Target, a DUF5071 domain-containing protein: MEGSKMNNMQNIYEMLDWKNPSEIQVEGMRLAKEISDLSLLILPPAAPSVWECCAQILCEKTDLVLEPYLDRLLEWLQDLNWPGALLILDRLKIFSGKKLKTPFINCFTYASNLNNEEGLMWLDYLSELLDNEQLKAELSREIIEKLQDHYKNWGFWYDE

Starting minibinder: MSKKEEKLLKKQKKVAKKKGKMAKELLKETGDLDLAIKALESFAEIAIPVAREFYEEHIEELKK

In silico complex, binder last:
Amino acid sequence: MEGSKMNNMQNIYEMLDWKNPSEIQVEGMRLAKEISDLSLLILPPAAPSVWECCAQILCEKTDLVLEPYLDRLLEWLQDLNWPGALLILDRLKIFSGKKLKTPFINCFTYASNLNNEEGLMWLDYLSELLDNEQLKAELSREIIEKLQDHYKNWGFWYDE
Amino acid sequence: MSKKEEKLLKKQKKVAKKKGKMAKELLKETGDLDLAIKALESFAEIAIPVAREFYEEHIEELKK
């Protein structure tokens, strides 16, 4: 059973690869929409070249379906250069604030404790989620101020 | 191109600009042009294909 499931997924991943013509990718996404275990669509380790299509599929799912995976979706925001990351960011900007609160705080705390460039970059991208007013309403003033202060110091790409 | 695709591409361009600035800082700190170029090439390789030209532009800018 596991061997057959992995072979099926490998065929789907091959179709989703950006090297393929768009019609092959679209057919792969149609097949992948039937996958119930969404962990198979989150940053699959086989190749980053399938992540953009995976993110497109995930963005169509409801908050209820996505809720168990929020910690992993927030991990996708480590670098907005990663395929799919901007799509996931935009999806989380409209996510239920009550559902996103705890995963977000956990991710914020973890990134804050890295004390390196990767952690600083991740915090910058987490600060983009303050555009989610539902989430912002759930966060303490301290967390909001830390992210806003971080964004001012790290958000130089908005300087034009 | 759809409006959604145009908005995504503009965001990709901004992300690449940030990486270009990071590479310039790396070059300034180390004096190692090849290292800074390799950093941008690594970002370009993981990026979605339509965004790669933005990284190539920053690589050429470093060479000036």

All structures and outcomes below were computed by a prediction model, and none was measured in a laboratory.

## Design 1: E25K+V50P

E25K+V50P ranked higher than the starting binder and became the baseline. Glu25, in the binder's first helix, had no steady target contact, whereas Lys25 grazed target Phe156. Neither valine nor proline at position 50 engaged the target steadily, so the contacts left the gain unexplained.

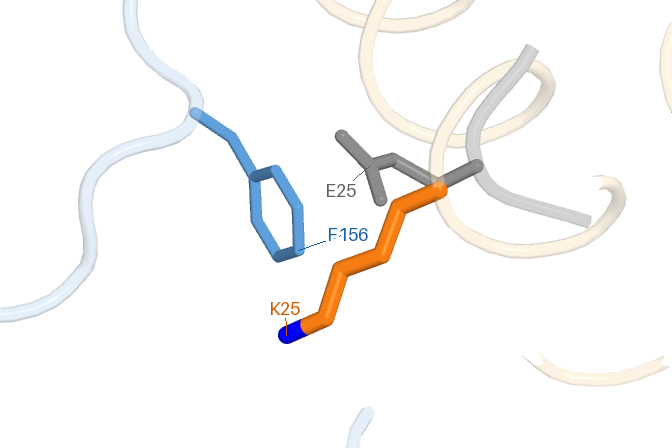
E25K near target Phe156, with the old side chain gray, the new one orange and the target blue. Only one of the repeated predictions is pictured each time, with dashes for its possible hydrogen bonds; the description keeps to bonds found in a majority of the models.

## Design 2: K11S+F43P

With K11S+F43P, predicted affinity was far lower. Binder Lys11 had formed a salt bridge with target Asp90, and Phe43 a backbone hydrogen bond to target Asn81. The variant could not be placed reliably. Serine was probably too short to reach Asp90, and proline may have distorted the second helix.

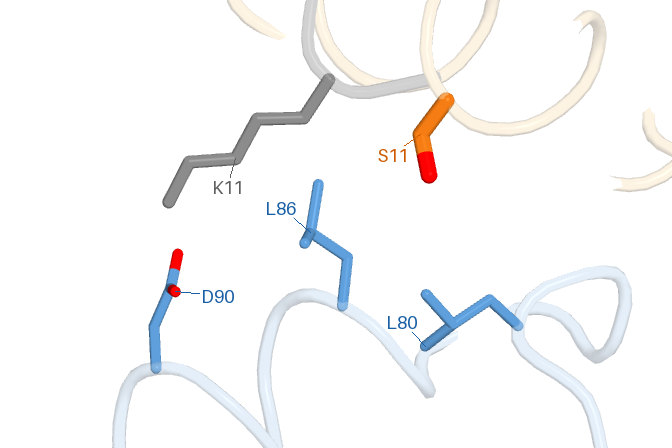
K11S with target Leu80, Leu86 and Asp90.

## Design 3: K18L+I48T

K18L+I48T was expected to help, and both substitutions were carried forward. Binder Leu18 gave up lysine's salt bridge with target Asp124 and lay against target Phe156 and Trp157. In the binder's loop, Thr48 kept isoleucine's contact with target Pro83 but exchanged Glu52 for Trp18. Either set of aromatic contacts could have contributed.

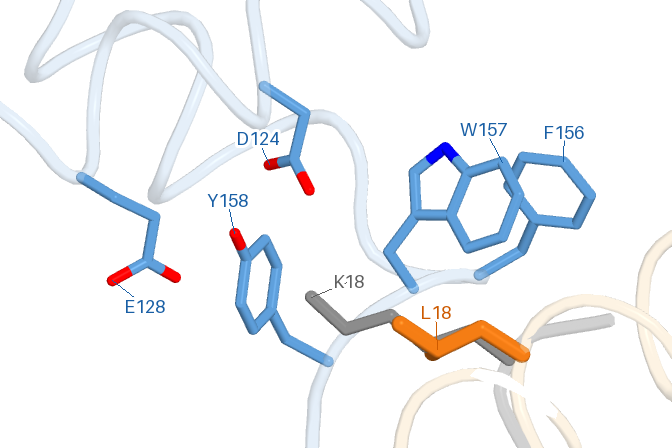
K18L among target Asp124, Phe156, Trp157 and Tyr158.

## Design 4: G31K+F43Y+A47G

G31K+F43Y+A47G ranked far lower than the baseline. The contacts offered no explanation: binder position 31 still lacked a steady partner, Tyr43 kept the backbone bond to target Asn81, and Gly47, like alanine, skimmed target Trp18 and Asn81. Removing one loop glycine and adding another might have changed the binder's preferred shape.

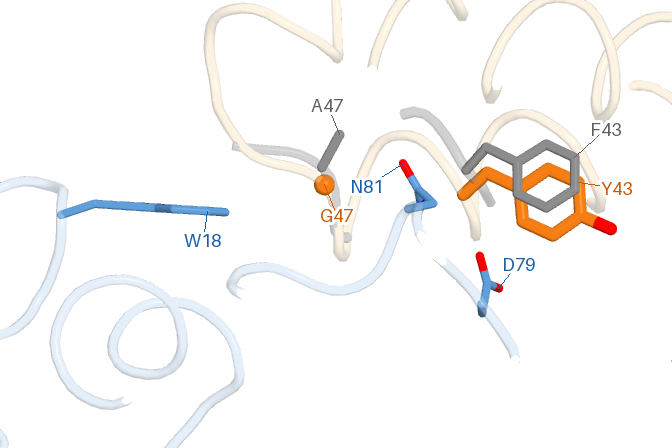
F43Y and A47G near target Trp18, Asp79 and Asn81.

## Design 5: L18P+K19D+M22F

L18P+K19D+M22F was expected to hurt badly, and no dependable complex emerged. In the baseline, Leu18 had touched target Phe156 and Trp157, Lys19 had paired with target Asp79, and Met22 had rested on target Glu117 and Met121. Proline could have broken the first helix, while aspartate would have set one acid against another.

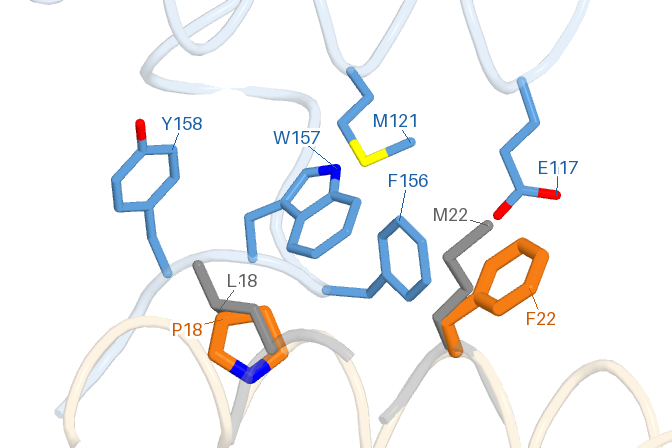
M22F and L18P laid onto the baseline pose, near target Glu117, Met121, Phe156 and Trp157.

## Design 6: K19Q+I46E+T48N

Predicted affinity was much lower for K19Q+I46E+T48N, whose placement was uncertain. Glutamine lacked the charge that had paired binder Lys19 with target Asp79. Binder Ile46 had covered target Pro48, Trp51 and Trp82, a largely nonpolar patch probably ill suited to glutamate. Asparagine also lacked the methyl group of Thr48, which had sat against target Trp18 and Pro83.

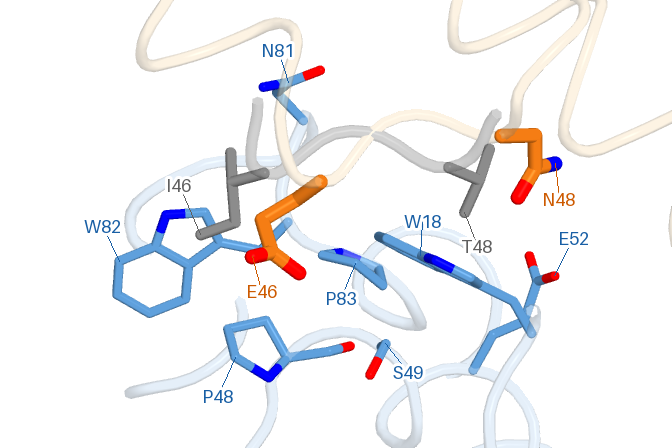
I46E and T48N laid onto the baseline pose, near target Trp18, Pro48, Trp82 and Pro83.

## Design 7: K11Q+L18K+F43H

K11Q+L18K+F43H had higher predicted affinity and became the new baseline. Binder Gln11 stayed against target Leu86 and replaced the salt bridge to target Asp90 with a hydrogen bond. Restoring Lys18 traded leucine's aromatic contacts for the salt bridge with target Asp124. His43 preserved the backbone bond to target Asn81. No single substitution could be credited, and both lysine and leucine at position 18 had now appeared in improving combinations.

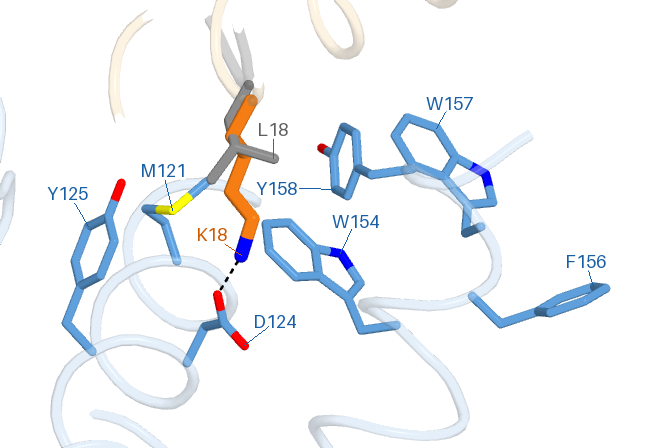
L18K with target Asp124, Phe156, Trp157 and their neighbors.

## Design 8: K18W+K19E

K18W+K19E ranked far lower. Binder Trp18 spread across target Met121, Asp124, Tyr125, Trp154 and Phe156, while Glu19 hydrogen-bonded to target Tyr125 but sat near the like-charged Asp79. Both lysine salt bridges vanished, the binder shifted, and its Gln11 and His43 lost their hydrogen bonds. The added packing apparently could not make up for these losses.

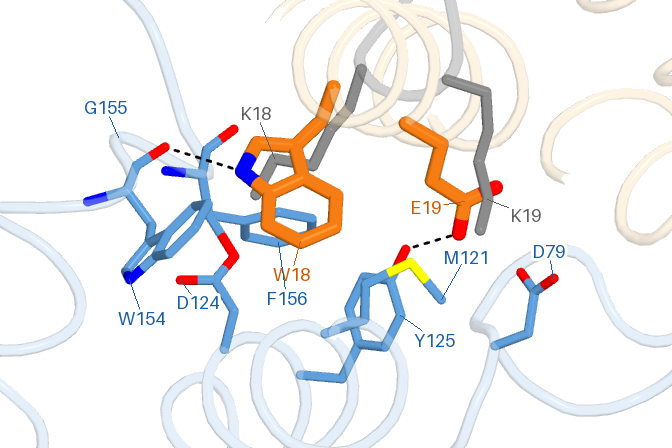
K18W and K19E among target Asp79, Met121, Asp124, Tyr125 and Trp154.

## Design 9: K25I+I46W+P49M

For K25I+I46W+P49M, predicted affinity was sharply lower. Binder Ile25 touched target Trp157 as lysine had, and Trp46 added target Trp51 to isoleucine's partners, Pro48 and Trp82. Met49, however, lost proline's contact with target Trp18. Proline rings often stack well on tryptophan, so that loss may have mattered, as may the extra bulk at position 46.

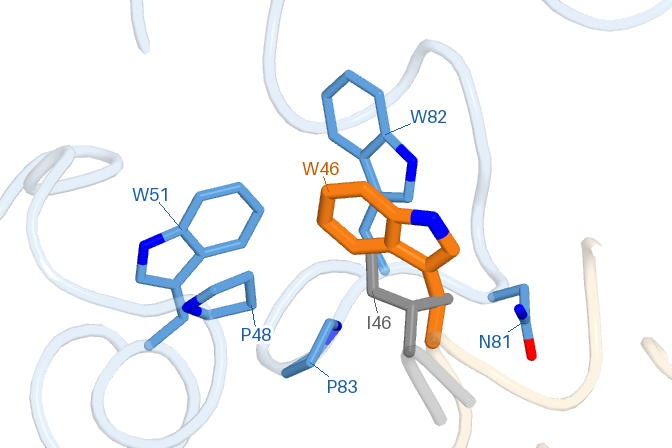
I46W beside target Pro48, Trp51 and Trp82.

## Design 10: I46E+A47Q

I46E+A47Q was expected to hurt considerably. Both new binder residues hydrogen-bonded to target Asn81, which Ala47 had only brushed. Yet Glu46 lost isoleucine's packing against target Pro48 and Trp82 and approached the negative Asp79. Binder Thr48 also left target Pro83, and Pro49 left target Trp18. New polar bonds seemed a poor exchange for nonpolar contact.

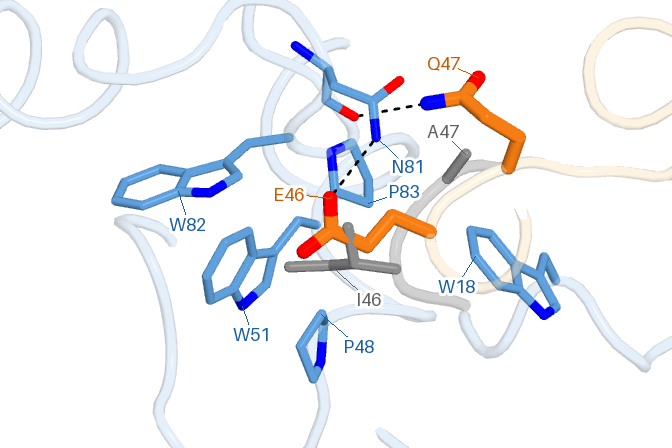
I46E and A47Q with target Trp18, Pro48, Asn81 and Trp82.

## Design 11: K19A+K21E+P49I

K19A+K21E+P49I ranked much lower and yielded no trustworthy arrangement. In the baseline, Lys19 and Lys21 had formed salt bridges with target Asp79 and Asp159, respectively, and Pro49 had met target Trp18. Removing one positive charge and reversing another probably spoiled the match to this acidic surface, though replacing proline could also have contributed.

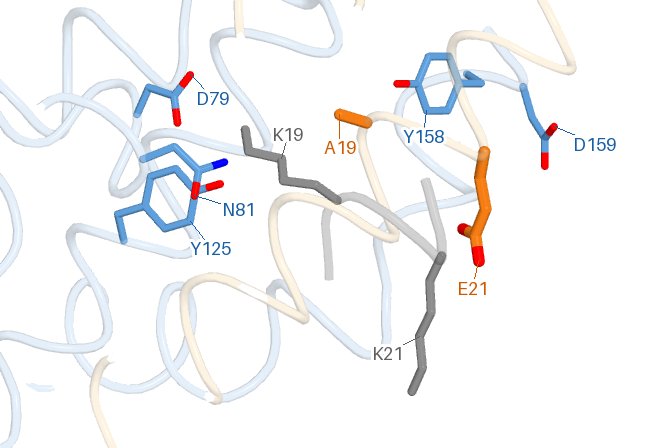
K19A and K21E near target Asp79, Tyr158 and Asp159.

## Design 12: V15Q+I46L

Predicted affinity was far lower with V15Q+I46L. Binder Val15 had nestled among target Leu80, Asn81 and Leu86; glutamine kept only Leu80 of these and hydrogen-bonded to target Tyr125. Binder Leu46 retained target Pro48 but lost Trp82, and Gln11 lost its bond to target Asp90. The beta-branched shapes of valine and isoleucine may have fitted these sites better.

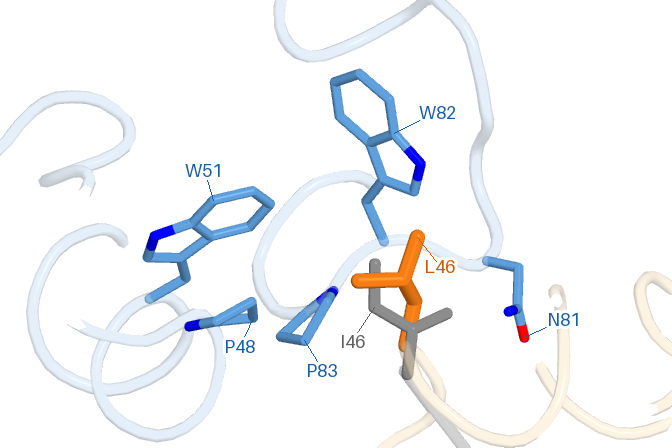
I46L beside target Pro48, Trp51 and Trp82.

## Design 13: K25W+T48W+P49D

K25W+T48W+P49D was expected to hurt greatly, and the binding geometry remained unresolved. Binder Lys25 had leaned on target Trp157, Thr48 on target Trp18 and Pro83, and Pro49 on that same Trp18. The tryptophans may have crowded their sites, and aspartate would have been costly to bury against an aromatic ring.

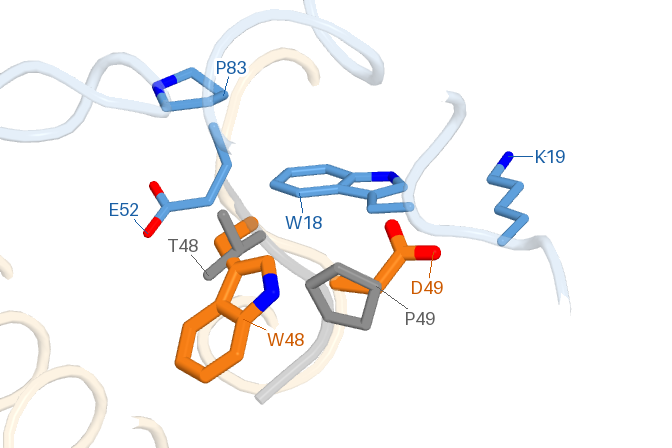
T48W and P49D with target Trp18, Lys19, Glu52 and Pro83.

## Design 14: L8Y+M22N+P49W

L8Y+M22N+P49W ranked far lower, with no reliable fit to the target. It replaced three nonpolar binder contacts: Leu8 with target Leu86, Met22 with target Glu117 and Met121, and Pro49 with target Trp18. The aromatic rings were perhaps too large, or asparagine too short and polar.

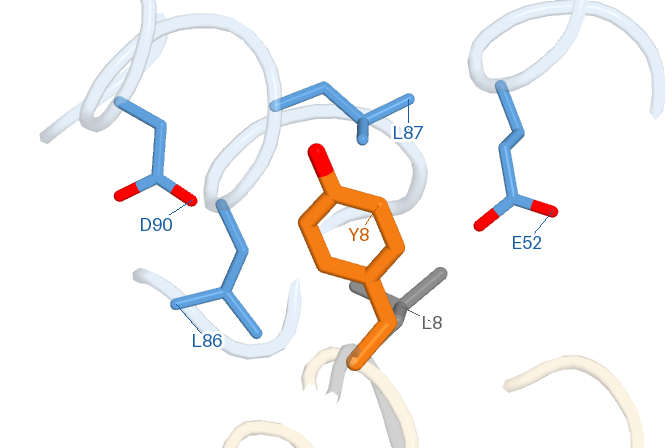
L8Y laid onto the baseline pose, near target Glu52, Leu86, Leu87 and Asp90.

## Design 15: V15M+A47T

V15M+A47T had much lower predicted affinity, and its position on the target was unclear. Binder Val15 had fitted against target Leu80, Asn81 and Leu86, while Ala47 had lightly touched target Trp18 and Asn81. Both replacements were larger, suggesting limited room around the target's Asn81 loop.

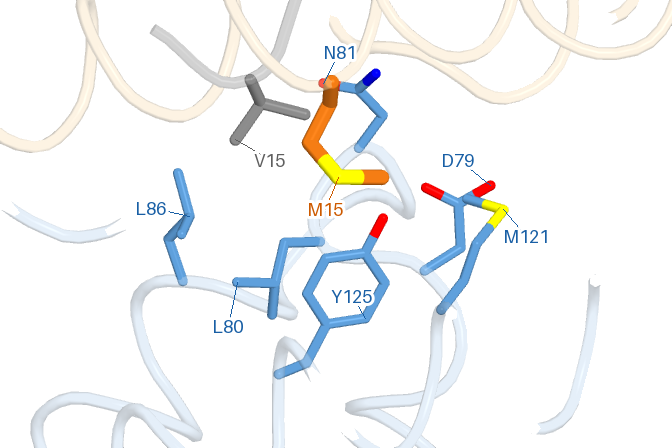
V15M among target Leu80, Asn81, Leu86 and Tyr125.

## Design 16: L8G+T48Y

L8G+T48Y ranked much lower than the baseline. Binder Gly8 kept only a trace of leucine's contact with target Leu86, and Tyr48 lost target Pro83 and merely grazed Trp18. Binder Val15 also parted from Leu86, and Gln11 from target Asp90. Glycine may have loosened the first helix, while tyrosine may have been too bulky for the loop's site.

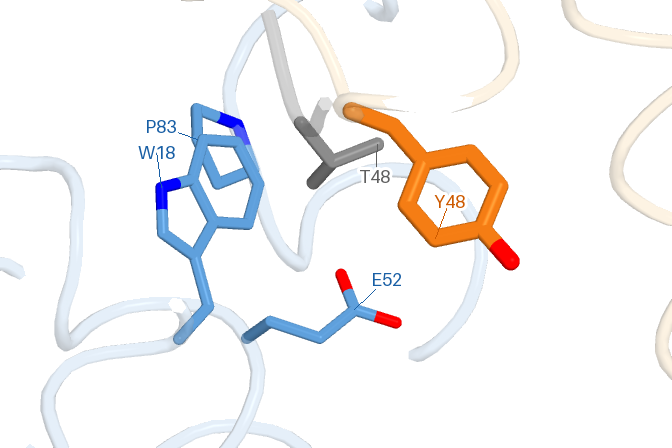
T48Y near target Trp18, Glu52 and Pro83.

## What the predictions favored

Design 7 was the best overall and ranked far higher than the start, carrying K11Q+E25K+F43H+I48T+V50P.

Final sequence: MSKKEEKLLKQQKKVAKKKGKMAKKLLKETGDLDLAIKALESHAEIATPPAREFYEEHIEELKK

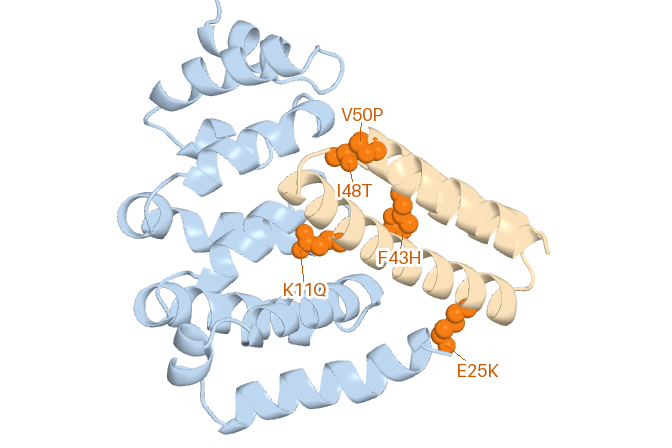
The final complex, with the target pale blue, the binder pale orange and side chains that differ from the start as orange spheres.

Because substitutions always came in groups, preferences at single positions remained inferences. Along the binder's first helix, the predictions favored aliphatic Leu8 and compact Val15 against target Leu86, Met22 against target Met121, and a long hydrogen-bond donor such as Gln11 facing target Asp90. Binder lysines 18, 19 and 21 complemented target Asp124, Asp79 and Asp159, although position 18 also accepted leucine. Binder Lys25 lay against target Trp157.

Farther along, the favored binder held target Asn81 through a backbone hydrogen bond from His43 and another hydrogen bond from Tyr55. It placed branched, nonpolar Ile46 on target Pro48 and Trp82, small Thr48 on target Trp18 and Pro83, and Pro49 on target Trp18.

The predictions disfavored combinations that put acids at binder positions 19, 21, 46 or 49, prolines at helical positions 18 or 43, or larger side chains at 15 or 47. The same held for aromatic rings at 48 and for replacing Leu8, Met22, Ile46 or Pro49. Additional contacts were not enough when these existing ones were lost.